# Substitutions in a minibinder against a VRR-NUC domain-containing protein

Target, a VRR-NUC domain-containing protein: MMSEKAFENKIKKFLKEKGCYFLKYNPEYFGIKGTPDLLICCNGYFLGIEVKRETGKPSKLQLKKIEEIKNAGGIAMVLYPSGFEKFKKLIEELWNE

Starting minibinder, 65 residues: ELEKAVKEAEDELEEIKPETREERKAIVQIKAELMNILINNDEDKIEAIKELIKALKAFRKAQNQ

The two are predicted to dock like this:
Amino acid sequence: MMSEKAFENKIKKFLKEKGCYFLKYNPEYFGIKGTPDLLICCNGYFLGIEVKRETGKPSKLQLKKIEEIKNAGGIAMVLYPSGFEKFKKLIEELWNE
Amino acid sequence: ELEKAVKEAEDELEEIKPETREERKAIVQIKAELMNILINNDEDKIEAIKELIKALKAFRKAQNQ
Repeated sequence: MMSEKAFENKIKKFLKEKGCYFLKYNPEYFGIKGTPDLLICCNGYFLGIEVKRETGKPSKLQLKKIEEIKNAGGIAMVLYPSGFEKFKKLIEELWNE
Repeated sequence: ELEKAVKEAEDELEEIKPETREERKAIVQIKAELMNILINNDEDKIEAIKELIKALKAFRKAQNQ
């Protein structure tokens, strides 16, 4: 079973290969709790991705932040290793004209 | 049952060819929601998503006149 960190690194490698800008969010100090792990700009689209290992569950606060991003006009989701192949297709679709 | 409903929704989404960035964003977000419905076994969301797909198809049809 893939760890969350290993999966996150796999996602980051893919995003770099596709030319997406991304930031690993670390709420050490003045951070906002529940903010998705990866904040991405892909072809001008904003994405917030909460990374989980296959057995992980998002917190209520994480789900709330996902809804806030969607309400603001962004894209947001929880992403599991089992969904990685479909996720790659979604990113490629954002690059299509 | 839920798996079948999600697959049917995904197939209907693939029929829509987005012509604007807003349409592309909407389609991608709906696809993302469908991915999580199966993982979370969230039957309550599938009917709302079907309505969104129907609205998006109706919008696309109106734009093609």

The target site combines a hydrophobic surface (Tyr45, Ile75, Met77, Tyr80, Leu90 and Leu94) with accessible backbone groups and the charged residues Lys70, Lys86, Glu93 and Glu97. Binder helix 2 lies across it, while helix 1 contributes a salt bridge from Glu10 to target Lys86. Binder residues discussed here are numbered 40 or below, and target residues 43 or above.

All structures and binding outcomes are computed predictions, and none is a measurement. Each variant is built on and compared with the parent sequence, meaning the best design up to that point.

## I27S

I27S is predicted to be roughly neutral for binding. Binder Ile27 only grazes target Glu93, and serine does the same, suggesting that the larger side chain adds little at the interface. The starting design remains the parent sequence.

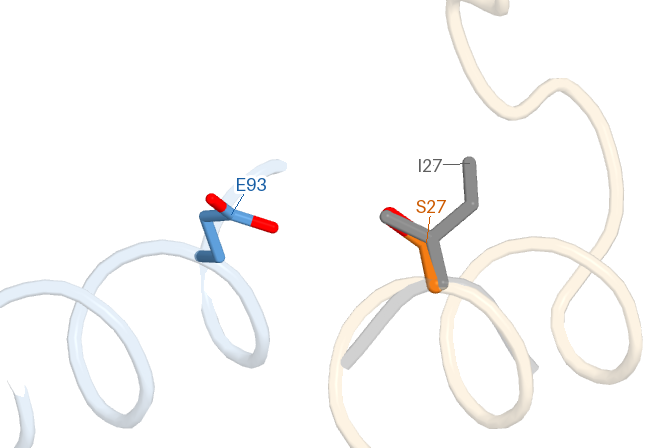
I27S near target Glu93, with the old side chain in gray, the new one in orange and the target residue in blue. Each close-up shows one of several predicted models, with close polar atoms joined by dashes; the text counts only contacts that most of the models share.

## K25Q/K31E

For K25Q/K31E, the prediction is much weaker binding. In the parent sequence, Lys25 rests against target Tyr45, Gly73 and Ile75 and hydrogen-bonds to the Gly73 backbone, while Lys31 contacts Leu90 and pairs with Glu93. The variant cannot be placed reliably. Repulsion between Glu31 and target Glu93 is plausible, but the substitutions are not separated.

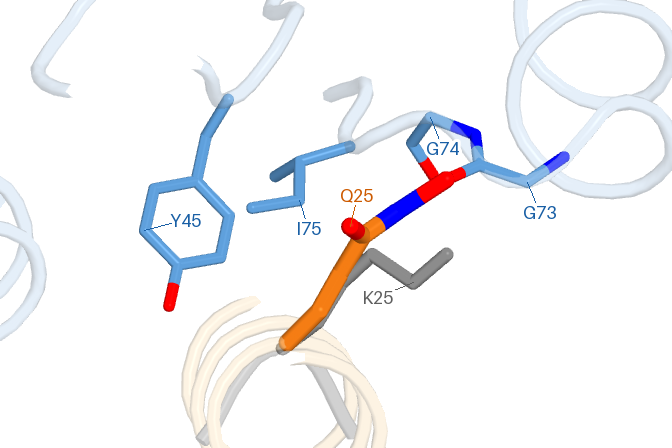
K25Q with target Tyr45, Gly73, Gly74 and Ile75.

## R24E

With R24E, the binder is expected to attach far less firmly. Arg24 lies against target Leu94 and Glu97 and hydrogen-bonds to the Asn96 backbone. No dependable complex emerges with glutamate, perhaps because it cannot donate that bond and brings negative charge toward Glu97.

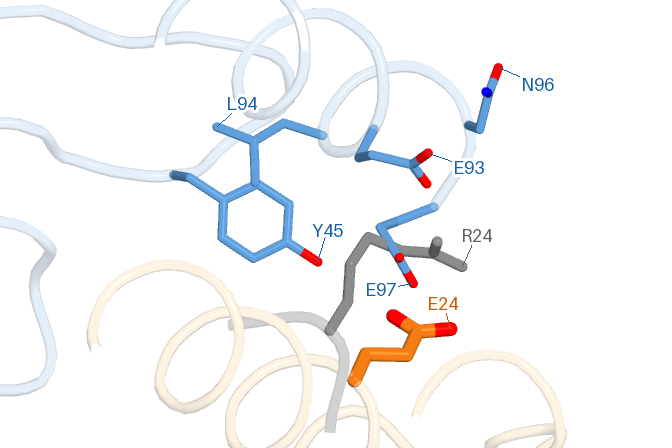
R24E with target Tyr45, Glu93, Leu94, Asn96 and Glu97.

## K25Y

K25Y is detrimental to predicted binding. The contacts of Lys25 with target Tyr45, Gly73 and Ile75 give way to an uncertain binding mode. A rigid aromatic ring may be too bulky for a space that accommodates flexible lysine.

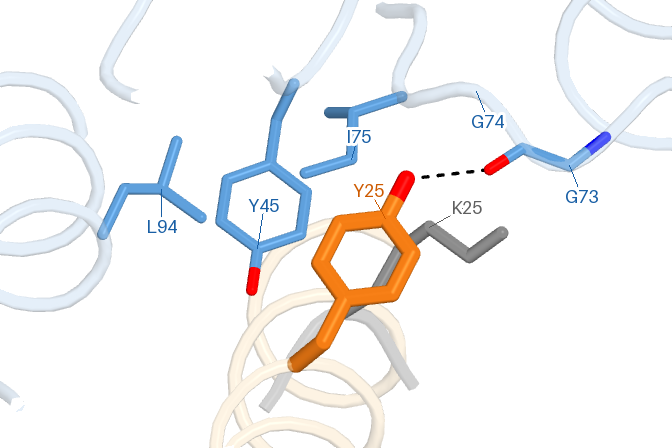
K25Y with target Tyr45, Gly73, Gly74, Ile75 and Leu94.

## R21N/I39F

Relative to the parent sequence, R21N/I39F is predicted to impair binding. Arg21 hydrogen-bonds to the target Asn43 backbone and leans on Tyr45, while Ile39 meets Tyr80 at the opposite end of the site. The variant's position is unresolved. Shorter reach at 21 or added bulk at 39 could be responsible.

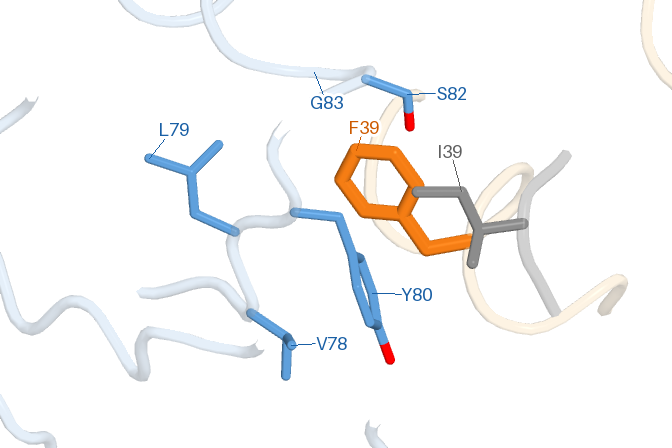
I39F with target Val78, Leu79, Tyr80, Ser82 and Gly83.

## A5V

For A5V, the prediction is better binding. Neither alanine nor valine at this helix 1 position makes persistent contact with the target. An unfavorable approach of binder Glu33 to target Glu67 disappears, but it also does so with the neutral I27S, so the contacts do not explain the gain. A5V is carried forward.

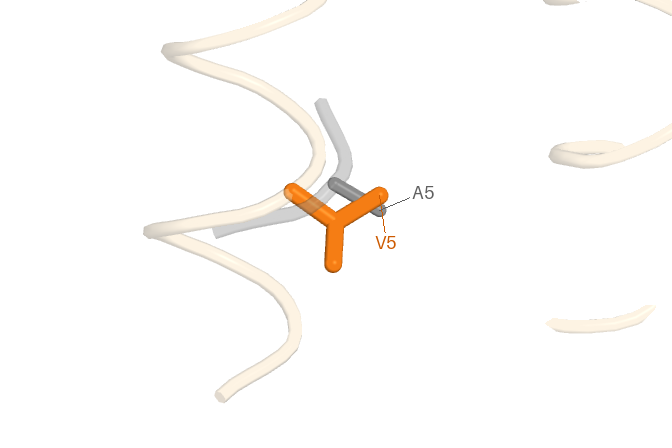
A5V, with no target residue near enough to be drawn.

## L13A

Carrying L13A, the binder is expected to attach more firmly. Position 13, also in helix 1, has no lasting target contact before or after, although binder Asn36 gains packing against target Tyr80. The smaller side chain may act indirectly, altering how the helices settle together. The parent sequence becomes A5V/L13A.

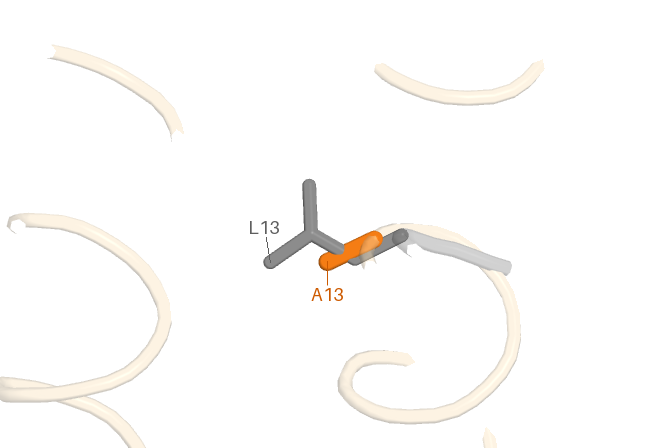
L13A, with no target residue near enough to be drawn.

## R21L

R21L is strongly detrimental to predicted binding. In the current parent sequence, Arg21 forms a salt bridge with target Glu97 in addition to its Asn43 hydrogen bond and Tyr45 packing. The variant has no reliable placement, suggesting that leucine's hydrophobic surface cannot replace the polar interactions.

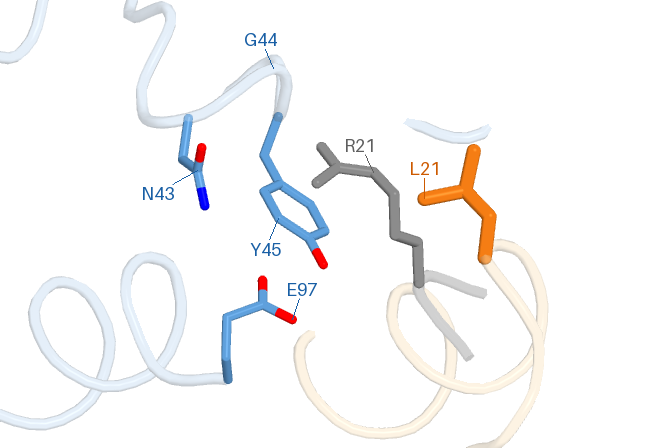
R21L with target Asn43, Gly44, Tyr45 and Glu97.

## K25L/V28W

K25L/V28W is predicted to weaken binding greatly. Leucine removes the amine through which Lys25 bonds to target Gly73, and tryptophan replaces a compact valine seated against Leu90, Glu93 and Leu94. No convincing complex results. Crowding at position 28 is a reasonable inference, although neither substitution is tested alone.

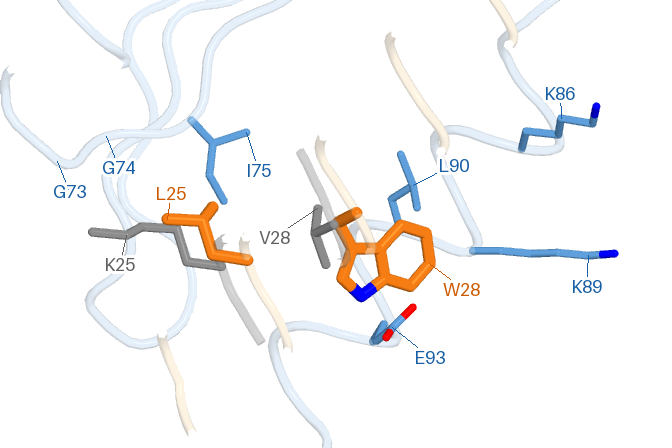
K25L/V28W superposed on the parent pose, with target Gly73, Gly74, Ile75, Lys86, Lys89, Leu90 and Glu93.

## M35G/N36F

For M35G/N36F, the computed outcome is much worse binding. Met35 covers target Met77, Gly83 and Lys86, whereas glycine maintains no contact and generally destabilizes helices. Phe36 contacts target Pro58, Val78 and Tyr80 but lacks the hydrogen bond from Asn36 to the Val78 backbone. The aromatic packing apparently fails to offset these combined losses.

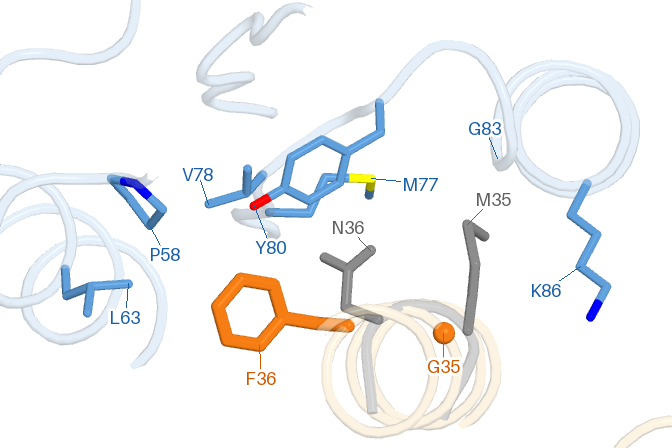
M35G/N36F with target Pro58, Leu63, Met77, Val78, Tyr80, Gly83 and Lys86.

## R21D

With R21D, the binder is expected to hold the target far less firmly. Arg21 engages target Asn43, Tyr45 and Glu97, but the aspartate variant finds no well-defined position. Aspartate is probably too short to reproduce those contacts, and its charge would oppose that of Glu97.

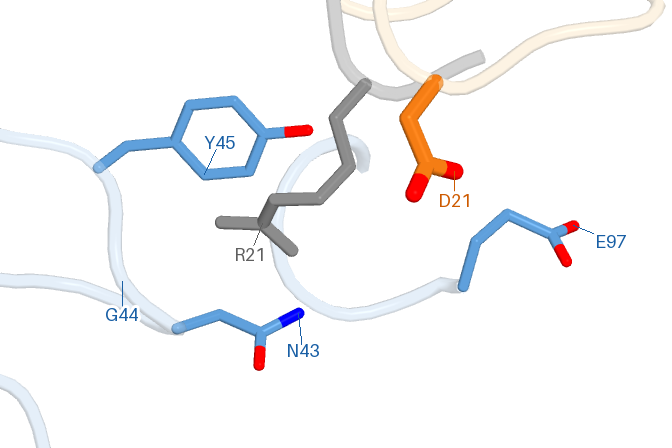
R21D with target Asn43, Gly44, Tyr45 and Glu97.

## R24E/I39W

R24E/I39W is highly unfavorable for predicted binding. In this parent sequence, Arg24 contacts target Tyr45, Leu94 and the Asn96 backbone, and Ile39 contacts Tyr80. The variant's interface cannot be assigned with confidence. Because R24E alone is severely damaging in the starting design, the result says little about tryptophan at 39.

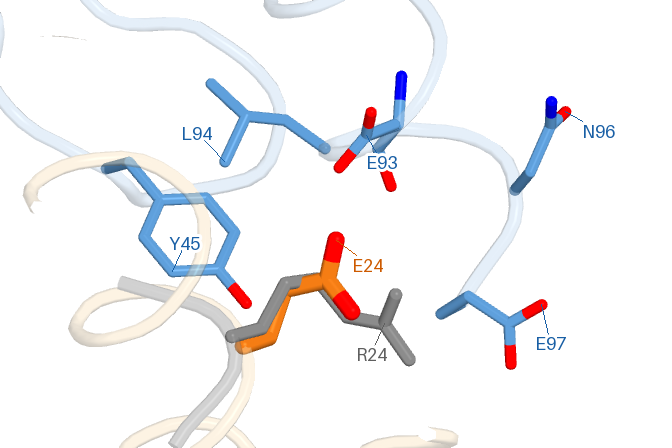
R24E with target Tyr45, Glu93, Leu94, Asn96 and Glu97.

## I27H/N40Y

Relative to the parent sequence, I27H/N40Y is predicted to be very damaging to binding. Both original residues lie at the margin of the interface. His27 now packs against and hydrogen-bonds to target Glu93, and Tyr40 reaches Pro58 and Tyr80. Binder Arg24 and Val28 also gain packing, but Met35 loses target Met77 and Asn36 loses Tyr80. The contacts do not readily explain so large a decline, and added contacts need not mean improvement.

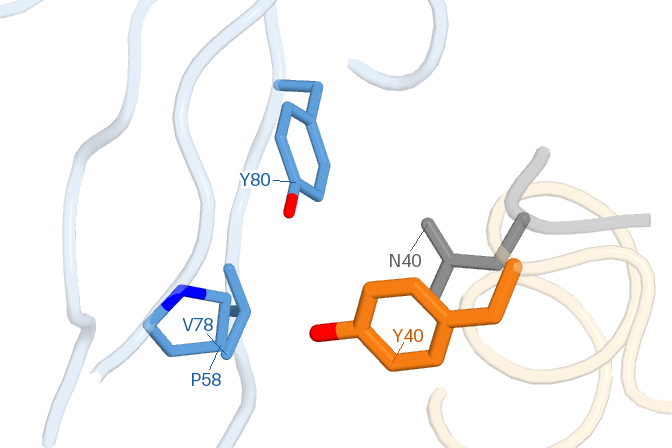
N40Y with target Pro58, Val78 and Tyr80.

## K31M

For K31M, the prediction is weaker binding. Methionine preserves the packing of Lys31 against target Leu90 but cannot form its salt bridge with Glu93. Binder Arg24 pairs with Glu93 instead, apparently without making up the difference. This suggests that positive charge at position 31 matters.

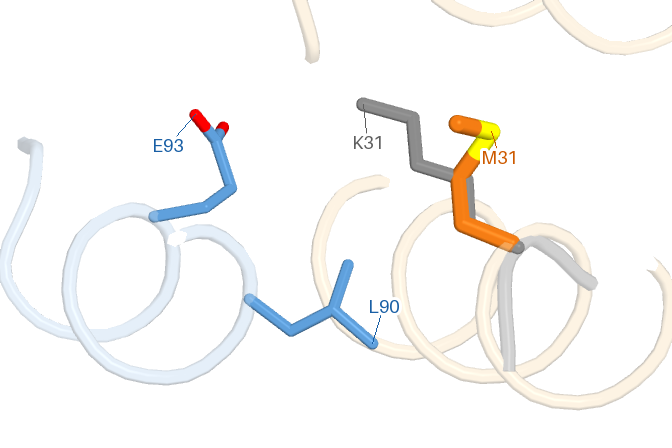
K31M with target Leu90 and Glu93.

## Q29K

Carrying Q29K, the binder is expected to attach less firmly. Gln29 lies against target Lys70 and Ile75 and hydrogen-bonds to the Ala76 backbone. Lysine keeps the Ile75 contact but leaves Lys70 and bonds to the Gly74 backbone instead, while binder Asn36 loses Tyr80. A neutral amide may suit this spot better than a positive charge near target Lys70.

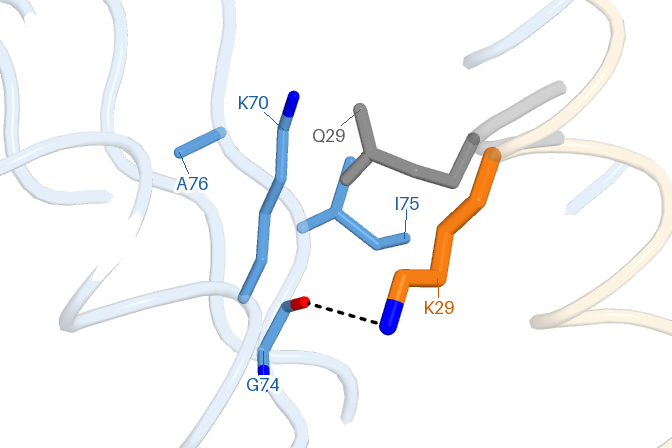
Q29K with target Lys70, Gly74, Ile75 and Ala76.

## K25A/E33D

K25A/E33D is beneficial for predicted binding. Ala25 retains packing against target Tyr45 and Ile75 without the bond to Gly73, and Asp33 preserves the salt bridge to Lys70. Binder Val28 gains target Ile75, whereas Met35 loses Met77 and Asn36 loses Tyr80. Shorter side chains may let the helix settle closer to Ile75, though neither substitution can be credited individually. Both join the parent sequence.

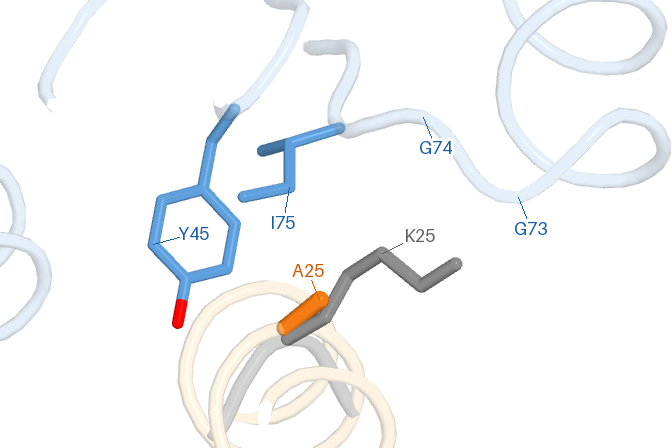
K25A with target Tyr45, Gly73, Gly74 and Ile75.

## K31Y

K31Y is predicted to impair binding severely. Tyrosine still meets target Leu90 but loses lysine's packing and salt bridge with Glu93, which again pairs with binder Arg24. The bridge from binder Glu10 to target Lys86 also disappears. Beyond removing a charge, the ring may disturb how helix 1 approaches the target.

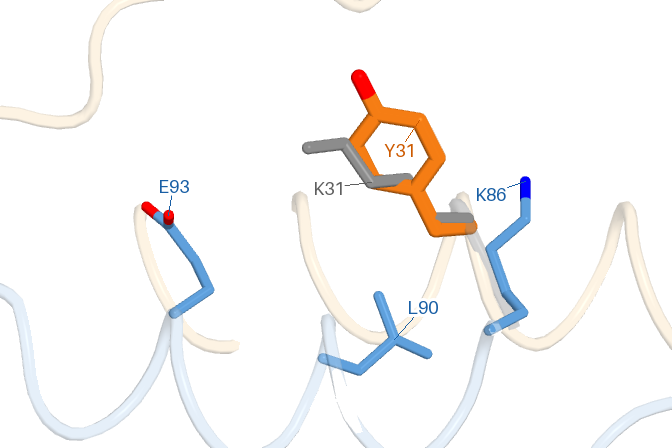
K31Y with target Lys86, Leu90 and Glu93.

## E10I/V28I

For E10I/V28I, the computed outcome is worse binding. Ile10 makes no sustained target contact, forfeiting the salt bridge to Lys86. Ile28 keeps valine's contacts with target Ile75, Leu90 and Leu94 and adds Glu93, but packing is lost between Arg24 and Leu94 and between Lys31 and Glu93. The missing charge pair, crowding at 28, or both may be responsible.

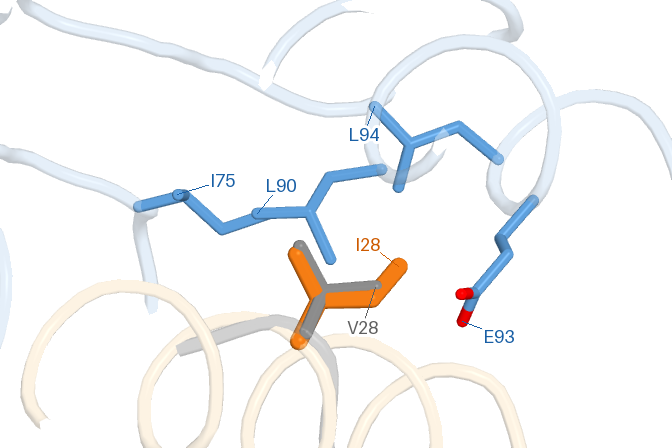
V28I with target Ile75, Leu90, Glu93 and Leu94.

## R21N

With R21N, the binder is expected to attach less tightly. Asn21 packs against and hydrogen-bonds to target Tyr45, which also gains a hydrogen bond from binder Arg24. However, the links from Arg21 to the target Asn43 backbone and Glu97 are gone. Asparagine appears to supply polarity without arginine's reach or charge.

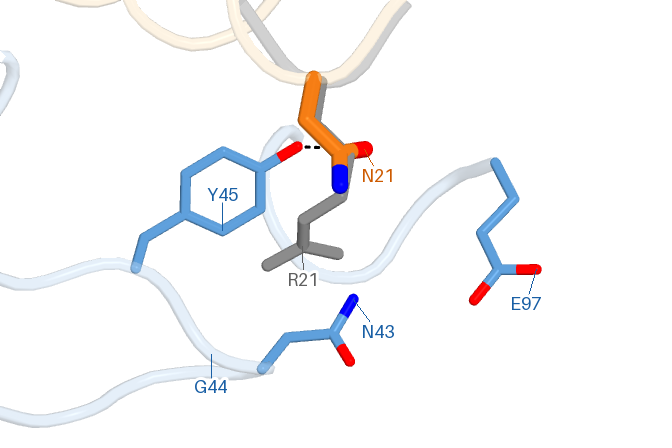
R21N with target Asn43, Gly44, Tyr45 and Glu97.

## A5V/L13A/K25A/E33D

The best design overall carries A5V/L13A/K25A/E33D. It has a confidently modelled interface and is predicted to bind far better than the starting design.

Final sequence: ELEKVVKEAEDEAEEIKPETREERAAIVQIKADLMNILINNDEDKIEAIKELIKALKAFRKAQNQ

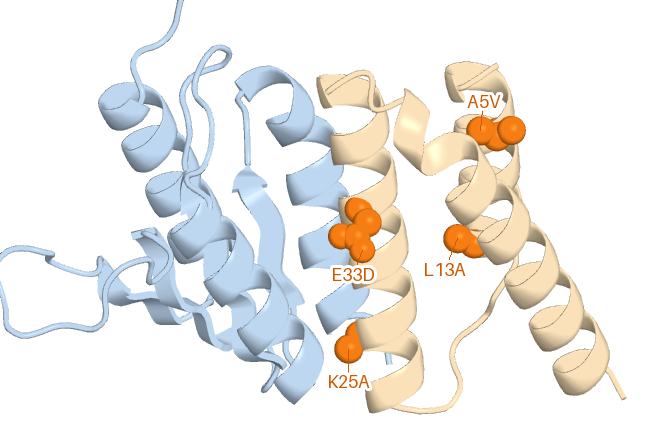
The whole final complex, with the target in pale blue, the binder in pale orange and the A5V/L13A/K25A/E33D side chains as orange spheres.

## What the predictions favor

The predictions favor an interface carried by binder helix 2, with long, positively charged side chains toward the target's acidic C-terminal region. Arg21 reaches target Glu97 and the Asn43 backbone, Arg24 bonds to the Asn96 backbone, and Lys31 pairs with Glu93. Every replacement tried at these positions lowers predicted binding.

Compact side chains appear to suit the hydrophobic center, with Ala25 against target Tyr45 and Ile75, Val28 against Ile75, Leu90 and Leu94, and the unvaried Ala32 against Met77. The amides of binder Gln29 and Asn36 engage the target backbone at Ala76 and Val78. The favored design also keeps hydrophobic Met35 and Ile39, and acidic residues at 10 and 33 opposite target Lys86 and Lys70. Evidence for positions 10, 28, 33, 35, 36 and 39 comes only from paired substitutions. Away from the interface, binder Val5 and Ala13 are each favored, presumably through indirect effects.

The changes to avoid are loss or reversal of positive charge at 21, 24 and 31, lysine at 29 and an aromatic ring at 25. Paired variants also argue, less specifically, against enlarging Val28, combining Gly35 with Phe36, or combining His27 with Tyr40.